# Mutating an antibody Fv against an aphid SUMO protein

The target was small ubiquitin-related modifier 2-A-like isoform X1 from Myzus persicae, possibly a single domain of it.

Target sequence: MDVRVAPEPGSPITLTVMGPGEYCTQFRMKNTCQFKKLMIAYSNVTRLILESLRFQFEGDIINETDTPYSKNLSDGDMIKVFQPMD

Starting Fv, numbered sequentially along each chain: VH: EVQLAESGGGLVQPGGSLRLSCAASGFSFSDYAMHWVRQVTGNGLEWVSTIDDEGNRDYSDSVKGRFTVSRENAKNALFLQINGLRAGDTAVYYCARGVRVGSWILTLWGRGTLVTVSS VL: DIQMTQSPSSLSASLGDRVTITCRASQTVSGFLNWYQQKPGKAPKLLIYGASYLAIGVPSRFSGSGSGTDFTLTISSLQPEDFATYYCQQDDEDTPWTFGQGTRLEIK

Predicted structure:
């Protein structure tokens, strides 16, 4: 278990986004930036339809208005992306 | 279909003005930062201006004070008013859609519109 | 401002060759740099983002690497459709973002 330093609000954070179909990417953002921007960026670079995607951290749903800071994410944390079933 | 289409280019004399337009379709325009990037024939790309999803504007030093970027989200339209045109402003002007998560990534480009400043 | 210098400015290579294009920043770019491909008469398109991540639909023969000030784009086996000019692009949140001057790739 890693000991994680709690960064100050507004600090940069790099997050790994692991999606369906082996899509894995990294985004750097301020930890006070809403996840909506990350979700839109992910949709753009993968060309997956944003409305079809669900983002989770450690099993919990990430809402568009959440931030890495409000969800207590640390540098290097992984966000998993799922597509709903047919 | 997701696309951007520029218009408003043309031939203009030094000191003249043009208004460039960019029509967006197929995506939620108001959620994105929009950019103008230009390319002199046979030369590289130069960032010109950005207007983000909150309306904040930024300009390269080479155009500051002469160019004004704006957007009308209800019309899915981006604009660039270009005044005081010089020979060095002759270029193909592209609009581009960007996403920012710490840095800008230009994920969609239009076909460009040519501005020619004659001597 | 951060200046991006690409090397070489142009090159000719044969089909099947391994081609490497470099991009050097005048100061550290935090490891995230984008590459664009522009074919003659066409708009640029995103090729690589975040230094090493391929945009969807980009062939696996393209790869990117690097961090800090030195970045590379590699085409492992050159194909006819790879005739293009390639641009790197940096964006440091607190400075104006810039493009490299471009590398024109021609096939012999």
């Amino acid at each position: 278990m890693d000991v994680r330093v709690a960064p100050e609000p507004g600090s940069p954070i790099t997050l790994t986004v692991m999606g369906p179909g082996e899509y894995c990417t990294q985004f750097r953002m301020k930890n006070t930036c809403q996840f909506k921007k990350l979700m839109i960026a992910y949709s753009n670079v993968t060309r997956l339809i944003l409305e079809s995607l669900r983002f989770q951290f450690e099993g919990d749903i990430i809402n568009e208005t959440d931030t890495p800071y409000s969800k207590n994410l640390s540098d290097g944390d992984m966000i998993k992306v799922f597509q709903p079933m047919d | 279909e997701v696309q951007l289409a520029e218009s408003g280019g043309g031939l203009v004399q030094p000191g003249g003005s043009l208004r460039l337009s960019c029509a967006a379709s197929g995506f939620s325009f108001s959620d994105y930062a929009m950019h103008w990037v230009r390319q002199v024939t046979g030369n590289g790309l130069e960032w010109v201006s950005t207007i983000d999803d909150e309306g904040n504007r930024d300009y390269s030093d080479s155009v500051k004070g002469r160019f004004t970027v704006s957007r009308e989200n209800a019309k899915n339209a981006l604009f660039l008013q270009i005044n005081g045109l010089r020979a060095g402003d002759t270029a193909v002007y592209y609009c581009a859609r960007g996403v920012r998560v710490g840095s800008w990534i230009l994920t969609l480009w239009g076909r460009g519109t040519l501005v020619t400043v004659s001597s | 401002d951060i200046q991006m210098t690409q090397s070489p400015s142009s090159l000719s290579a044969s089909l099947g060759d391994r081609v490497t294009i470099t991009c050097r920043a005048s100061q550290t770019v935090s490891g995230f740099l984008n590459w664009y491909q522009q074919k003659p008469g066409k708009a640029p398109k995103l090729l690589i983002y975040g230094a090493s991540y391929l945009a969807i639909g980009v062939p696996s023969r393209f790869s990117g690497s690097g961090s800090g000030t030195d970045f590379t784009l590699t085409i492992s086996s050159l194909q006819p459709e790879d005739f293009a000019t390639y641009y790197c692009q940096q964006d440091d949140e607190d400075t104006p973002w810039t493009f490299g001057q471009g590398t024109r790739l021609e096939i012999k």

Every structure and binding outcome here is a computed prediction, with no experimental measurement behind it.

## 1. Heavy V101I and T107V

In CDR-H3, heavy V101 rested against target F27 and R28, while heavy T107 touched and hydrogen-bonded to target N44. In a word, predicted binding was better, and this mutant became the parent sequence.

I101 contacted target F27 and V45, and V107 stayed against N44 without the hydrogen bond. The longer isoleucine may have filled the hydrophobic space between the target's strand and helix, though neither mutation was tested alone.

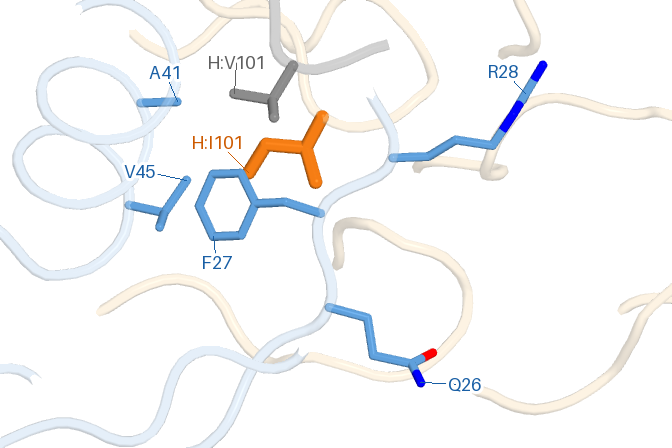
Heavy V101I near target F27, R28 and V45, with the old binder laid onto the new pose (old side chain gray, new orange, target residues blue). Dashes in these pictures mark polar contacts in a single prediction; the description keeps to bonds found in a majority of the models.

## 2. Heavy D53N and light Y49S

Heavy D53 in CDR-H2 formed a salt bridge with target K37. Light Y49, a framework residue, hydrogen-bonded to target Y23 and lay against V45. When modelled, the pair hurt binding severely.

The Fv could no longer be placed reliably. Asparagine lacks the charge for a salt bridge and serine lacks tyrosine's reach, so either loss could have been responsible.

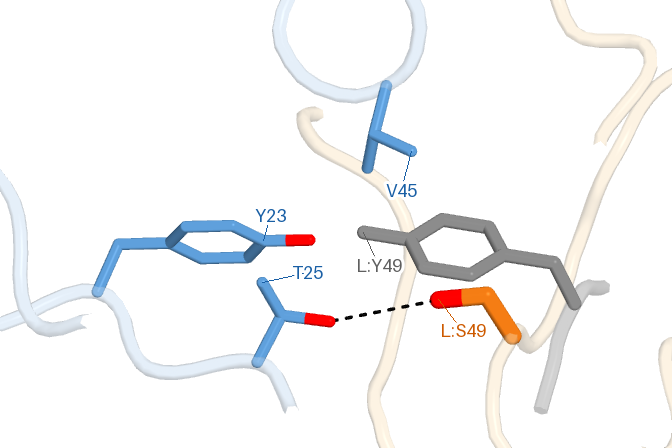
Light Y49S beside target Y23, T25 and V45.

## 3. Heavy V99N

Heavy V99 in CDR-H3 sat against A41 and N44 on the target helix. In models of the complex, this mutant bound far less favorably than the parent sequence.

No dependable pose emerged. As the only mutation, V99N accounted for the drop, probably because a polar amide pays to shed water and gains little against an alanine methyl group.

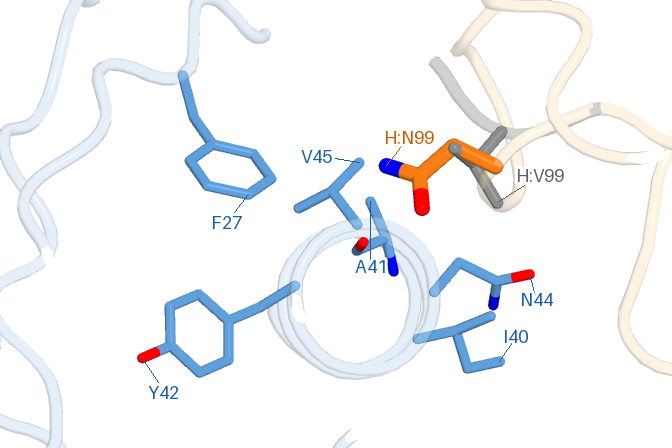
Heavy V99N, laid onto the parent's pose, near target I40, A41 and N44.

## 4. Heavy G102T, light Y49K and L54F

Heavy G102 in CDR-H3 made a backbone-to-backbone hydrogen bond with target R28. Light Y49 contacted target Y23 and V45, and light L54 in CDR-L2 grazed Y23. Relative to the parent sequence, the predicted interaction was much weaker.

The binding geometry became uncertain. Branched threonine may have disturbed the backbone pairing, and lysine offered a charge where a ring had covered V45. The effect of L54F could not be separated.

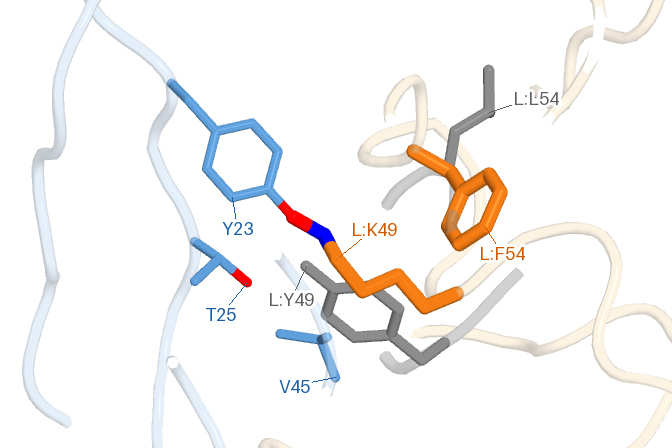
Light Y49K and L54F near target Y23, T25 and V45.

## 5. Heavy G102E and V107Q

Both sites were in CDR-H3, with G102 bonded to the backbone of target R28 and V107 touching target N44. This mutant was predicted to bind much worse.

It had no trustworthy pose. Glutamate might seem a natural partner for arginine, but the existing bond ran through the backbone, where glycine's small size and flexibility may have mattered more. The longer glutamine could also have crowded N44.

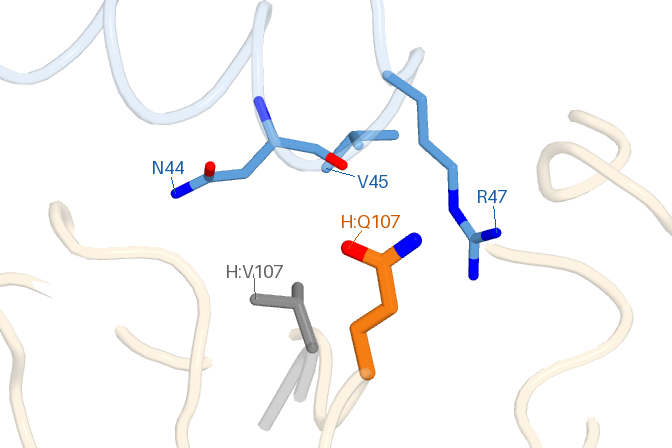
Heavy V107Q near target N44, V45 and R47.

## 6. Light S30G

Light S30 in CDR-L1 only brushed target R28. The predicted effect on binding was roughly neutral, and the parent sequence was retained.

G30 made no lasting contact with the target. The serine apparently contributed little at this edge of the interface.

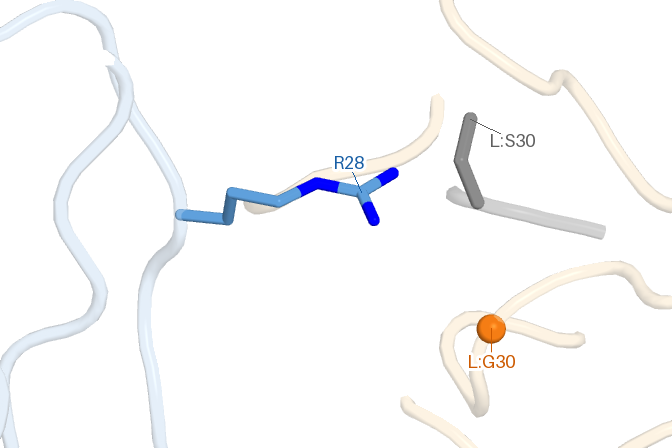
Light S30G near target R28.

## 7. Heavy G102D, light L54V and E93L

Heavy G102 held its backbone bond to target R28. Light L54 grazed target Y23, and light E93 in CDR-L3 grazed R28. Evaluated computationally, the combination hurt binding badly.

No convincing complex formed. The light-chain contacts were marginal, which pointed suspicion at the glycine again, although E93L also removed a negative charge near a basic patch.

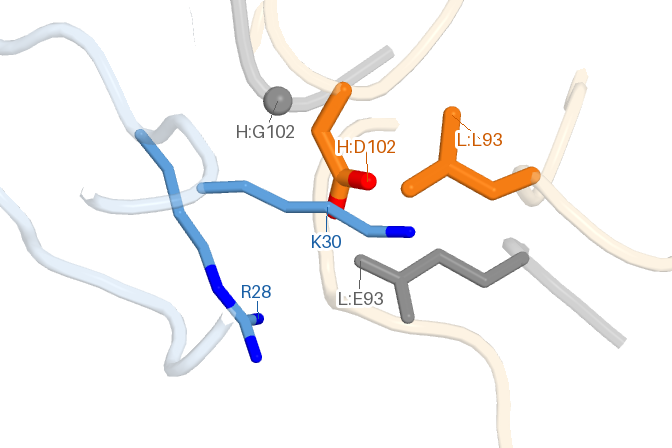
Heavy G102D and light E93L near target R28 and K30.

## 8. Light A55L

Light A55 in CDR-L2 had no persistent contact with the target. In the modelled complex, the mutant bound more favorably than the parent sequence and replaced it.

L55 reached target V45, while heavy V107 lost its contact with N44. Leucine probably buried hydrophobic surface that alanine was too short to cover, enough to outweigh that loss.

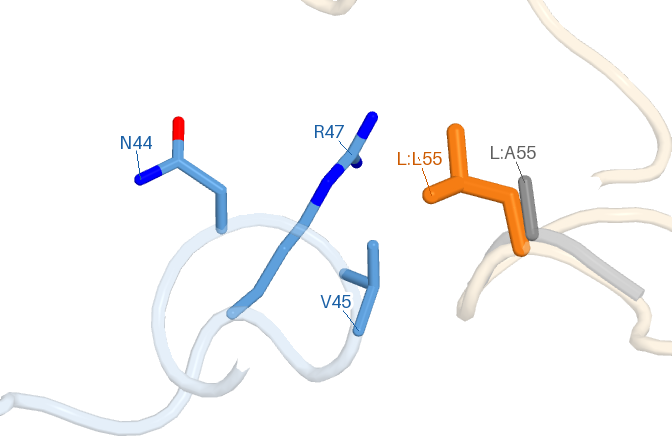
Light A55L near target N44, V45 and R47.

## 9. Heavy Y32W and G102P

Heavy Y32 in CDR-H1 lay against target I40 and N44 and hydrogen-bonded to N44. Heavy G102 now only skimmed target R28. These mutations made the computed interaction far weaker than that of the parent sequence.

The pose was unresolved. Tryptophan is bulkier than tyrosine and lacks its hydroxyl, while proline stiffens a loop and has no backbone NH to donate. Either could have spoiled the fit.

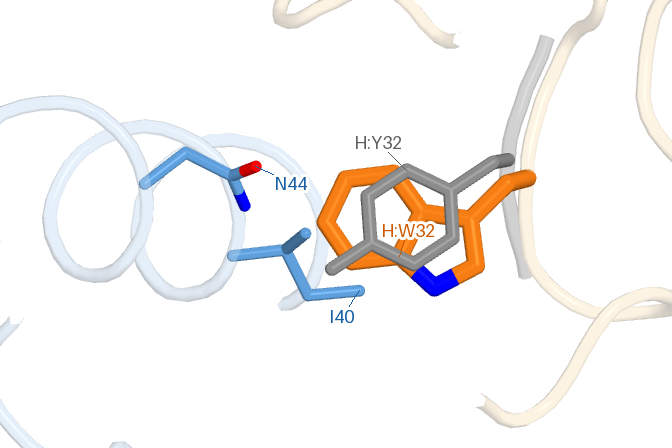
Heavy Y32W, laid onto the parent's pose, beside target I40 and N44.

## 10. Light F32W

Light F32 in CDR-L1 leaned on target Q26. The mutant was expected to bind about as well as the parent sequence and was not carried forward.

W32 spread across target Q26, F27 and R28, but light Y53 lost contact with target C24. The gain and loss may have cancelled, a reminder that broader contact does not guarantee improvement.

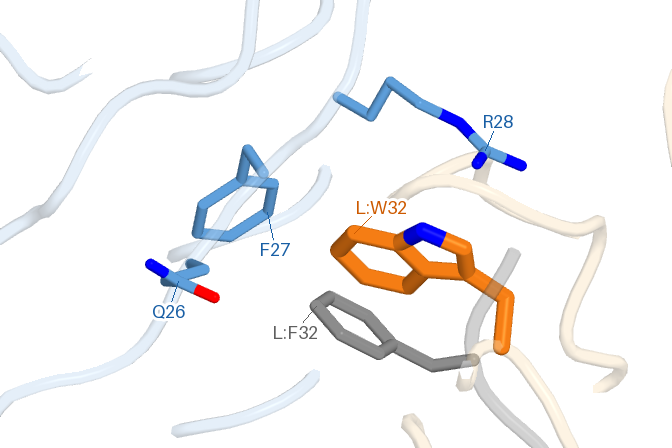
Light F32W beside target Q26, F27 and R28.

## 11. Light S30K, L55D and I56D

Light S30 brushed target R28. In CDR-L2, L55 covered target V45, and I56 lay against target Y23, T46 and R47. Summed up briefly, predicted binding was far worse.

The Fv found no reliable position. The aspartates likely put charge where hydrophobic packing was needed, despite nearby R47, and K30 on the light chain may have repelled target R28.

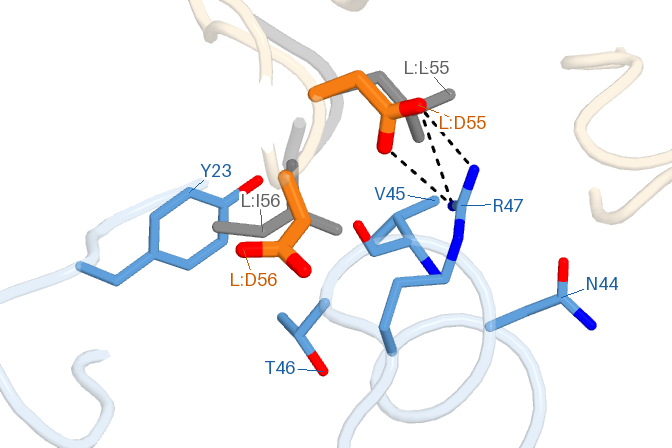
Light I56D and L55D near target Y23, V45, T46 and R47.

## 12. Heavy I101V, light F32I and Y49D

Heavy I101 contacted target F27 and paired with the backbone of R28. Light F32 touched target Q26, and light Y49 touched V45. In the calculations, this set greatly harmed binding.

No pose was credible. Valine at heavy 101 had been tolerated in the starting Fv, so losing the aromatic rings, especially with aspartate facing V45, seemed the likelier cause.

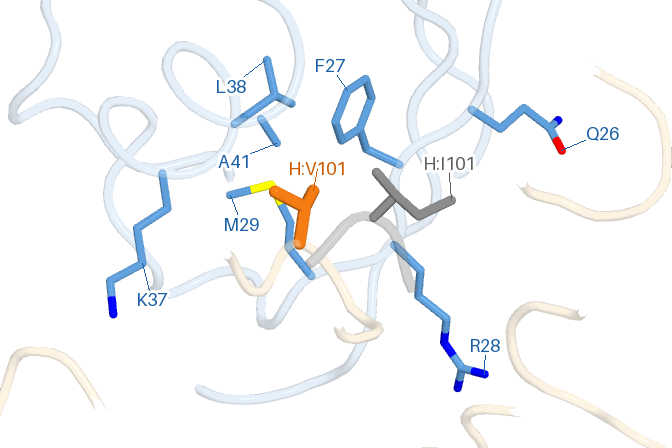
Heavy I101V, laid onto the parent's pose, near target F27, R28 and A41.

## 13. Light Y53N

Light Y53 in CDR-L2 lay along target C24 and T25. In the modelled complex, the mutant bound about as favorably as the parent sequence, which stayed in place.

N53 hydrogen-bonded to target T25. That polar contact apparently made up for the lost ring packing.

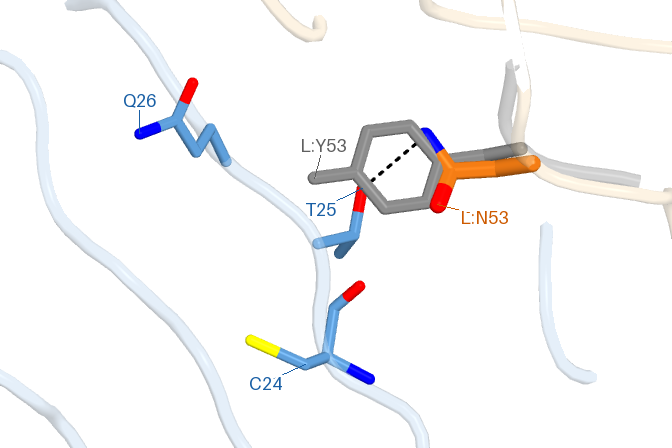
Light Y53N beside target C24, T25 and Q26.

## 14. Light G31K, F32W and D91G

Light G31 in CDR-L1 and D91 in CDR-L3 made no consistent target contact, while light F32 touched target Q26. Relative to the parent sequence, the predicted interaction was stronger, and all three mutations were carried forward.

K31 grazed target Q26, W32 covered Q26, F27 and R28, and G91 remained out of contact. Target R28 gained a salt bridge with light D92 and a hydrogen bond from the backbone of heavy G102. Meanwhile, light Y53 lost target C24 and light I56 lost target R47.

F32W alone had been neutral, so the gain seemed to need one or both of its companions. They may have let the loops settle around R28.

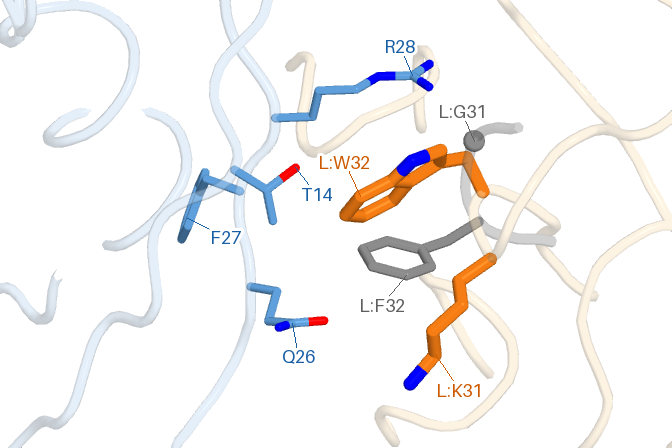
Light F32W and G31K near target Q26, F27 and R28.

## 15. Heavy Y32L, R100L and light Y49F

Heavy Y32 contacted target I40 and N44, with a hydrogen bond to N44. Heavy R100 in CDR-H3 sat near the like-charged target R28. Light Y49 hydrogen-bonded to target Y23 and T25 and touched V45. The mutant was predicted to bind worse and was set aside.

Heavy L32 only skimmed I40 and N44, and heavy L100 grazed target A41. Light F49 lay against T25 and V45 without hydrogen bonds. Heavy I101 reached A41 but lost its backbone pairing with R28, heavy V107 regained N44, and light Y53 bonded to target Q26. The lost hydrogen bonds plausibly outweighed both these gains and any relief from charge repulsion.

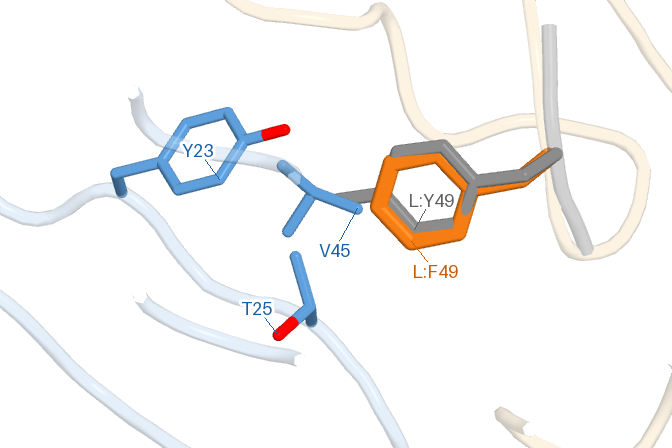
Light Y49F beside target Y23, T25 and V45.

## 16. Heavy V99Q and light L55Y

Heavy V99 sat against target A41 and N44, and light L55 against target V45. The prediction, in short, was much worse binding.

The complex could not be modelled with confidence. Glutamine echoed the polar substitution of mutant 3, and tyrosine may have been too bulky beside V45, though their effects were not separated.

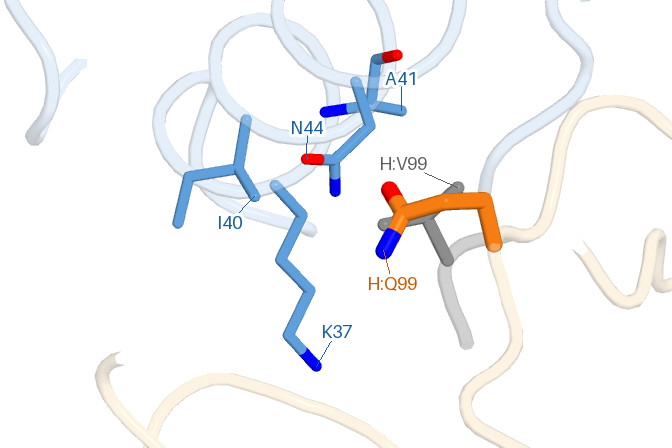
Heavy V99Q near target K37, I40, A41 and N44.

## The final design

The best design was mutant 14, carrying heavy V101I and T107V and light G31K, F32W, A55L and D91G. It was predicted to bind far better than the starting Fv, with moderate confidence in the interface.

Final sequence: VH: EVQLAESGGGLVQPGGSLRLSCAASGFSFSDYAMHWVRQVTGNGLEWVSTIDDEGNRDYSDSVKGRFTVSRENAKNALFLQINGLRAGDTAVYYCARGVRIGSWILVLWGRGTLVTVSS VL: DIQMTQSPSSLSASLGDRVTITCRASQTVSKWLNWYQQKPGKAPKLLIYGASYLLIGVPSRFSGSGSGTDFTLTISSLQPEDFATYYCQQGDEDTPWTFGQGTRLEIK

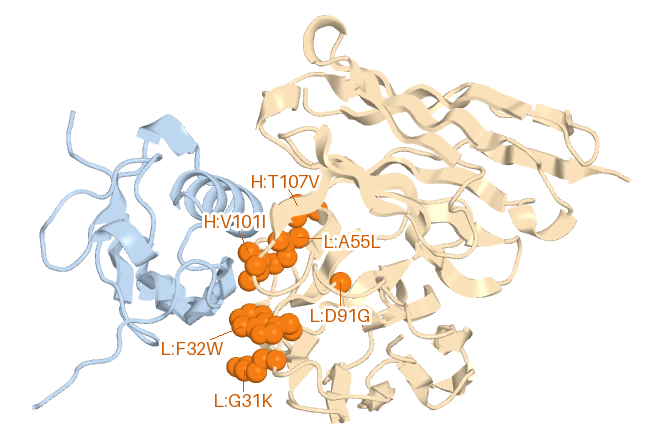
The whole final complex, with the target pale blue, the binder pale orange and side chains that differ from the start as orange spheres.

## What this target wants

The predictions favored aliphatic side chains against the target's F27, A41 and V45, supplied by heavy I101, heavy V99 and light L55. The clearest evidence came from single mutations: leucine helped at light 55, and asparagine did great harm at heavy 99.

Around this core, the favored design kept tyrosines that both packed and hydrogen-bonded, with heavy Y32 at target I40 and N44 and light Y49 at target Y23, T25 and V45. Heavy R97 also bonded to N44, and light I56 covered Y23 and T46. Acidic heavy D31, heavy D53 and light D92 met target K36, K37 and R28, respectively. Target R28 also engaged the backbone of heavy 101 and 102 and the ring of light W32. Light 30 and 53 were more forgiving, accepting glycine and asparagine.

The models argued against polar residues at heavy 99, charges at light 49, 55 and 56, and replacing heavy G102 or the tyrosines at heavy 32 and light 49. Apart from V99N, these warnings came from combined mutations, so they apply less firmly to any one position.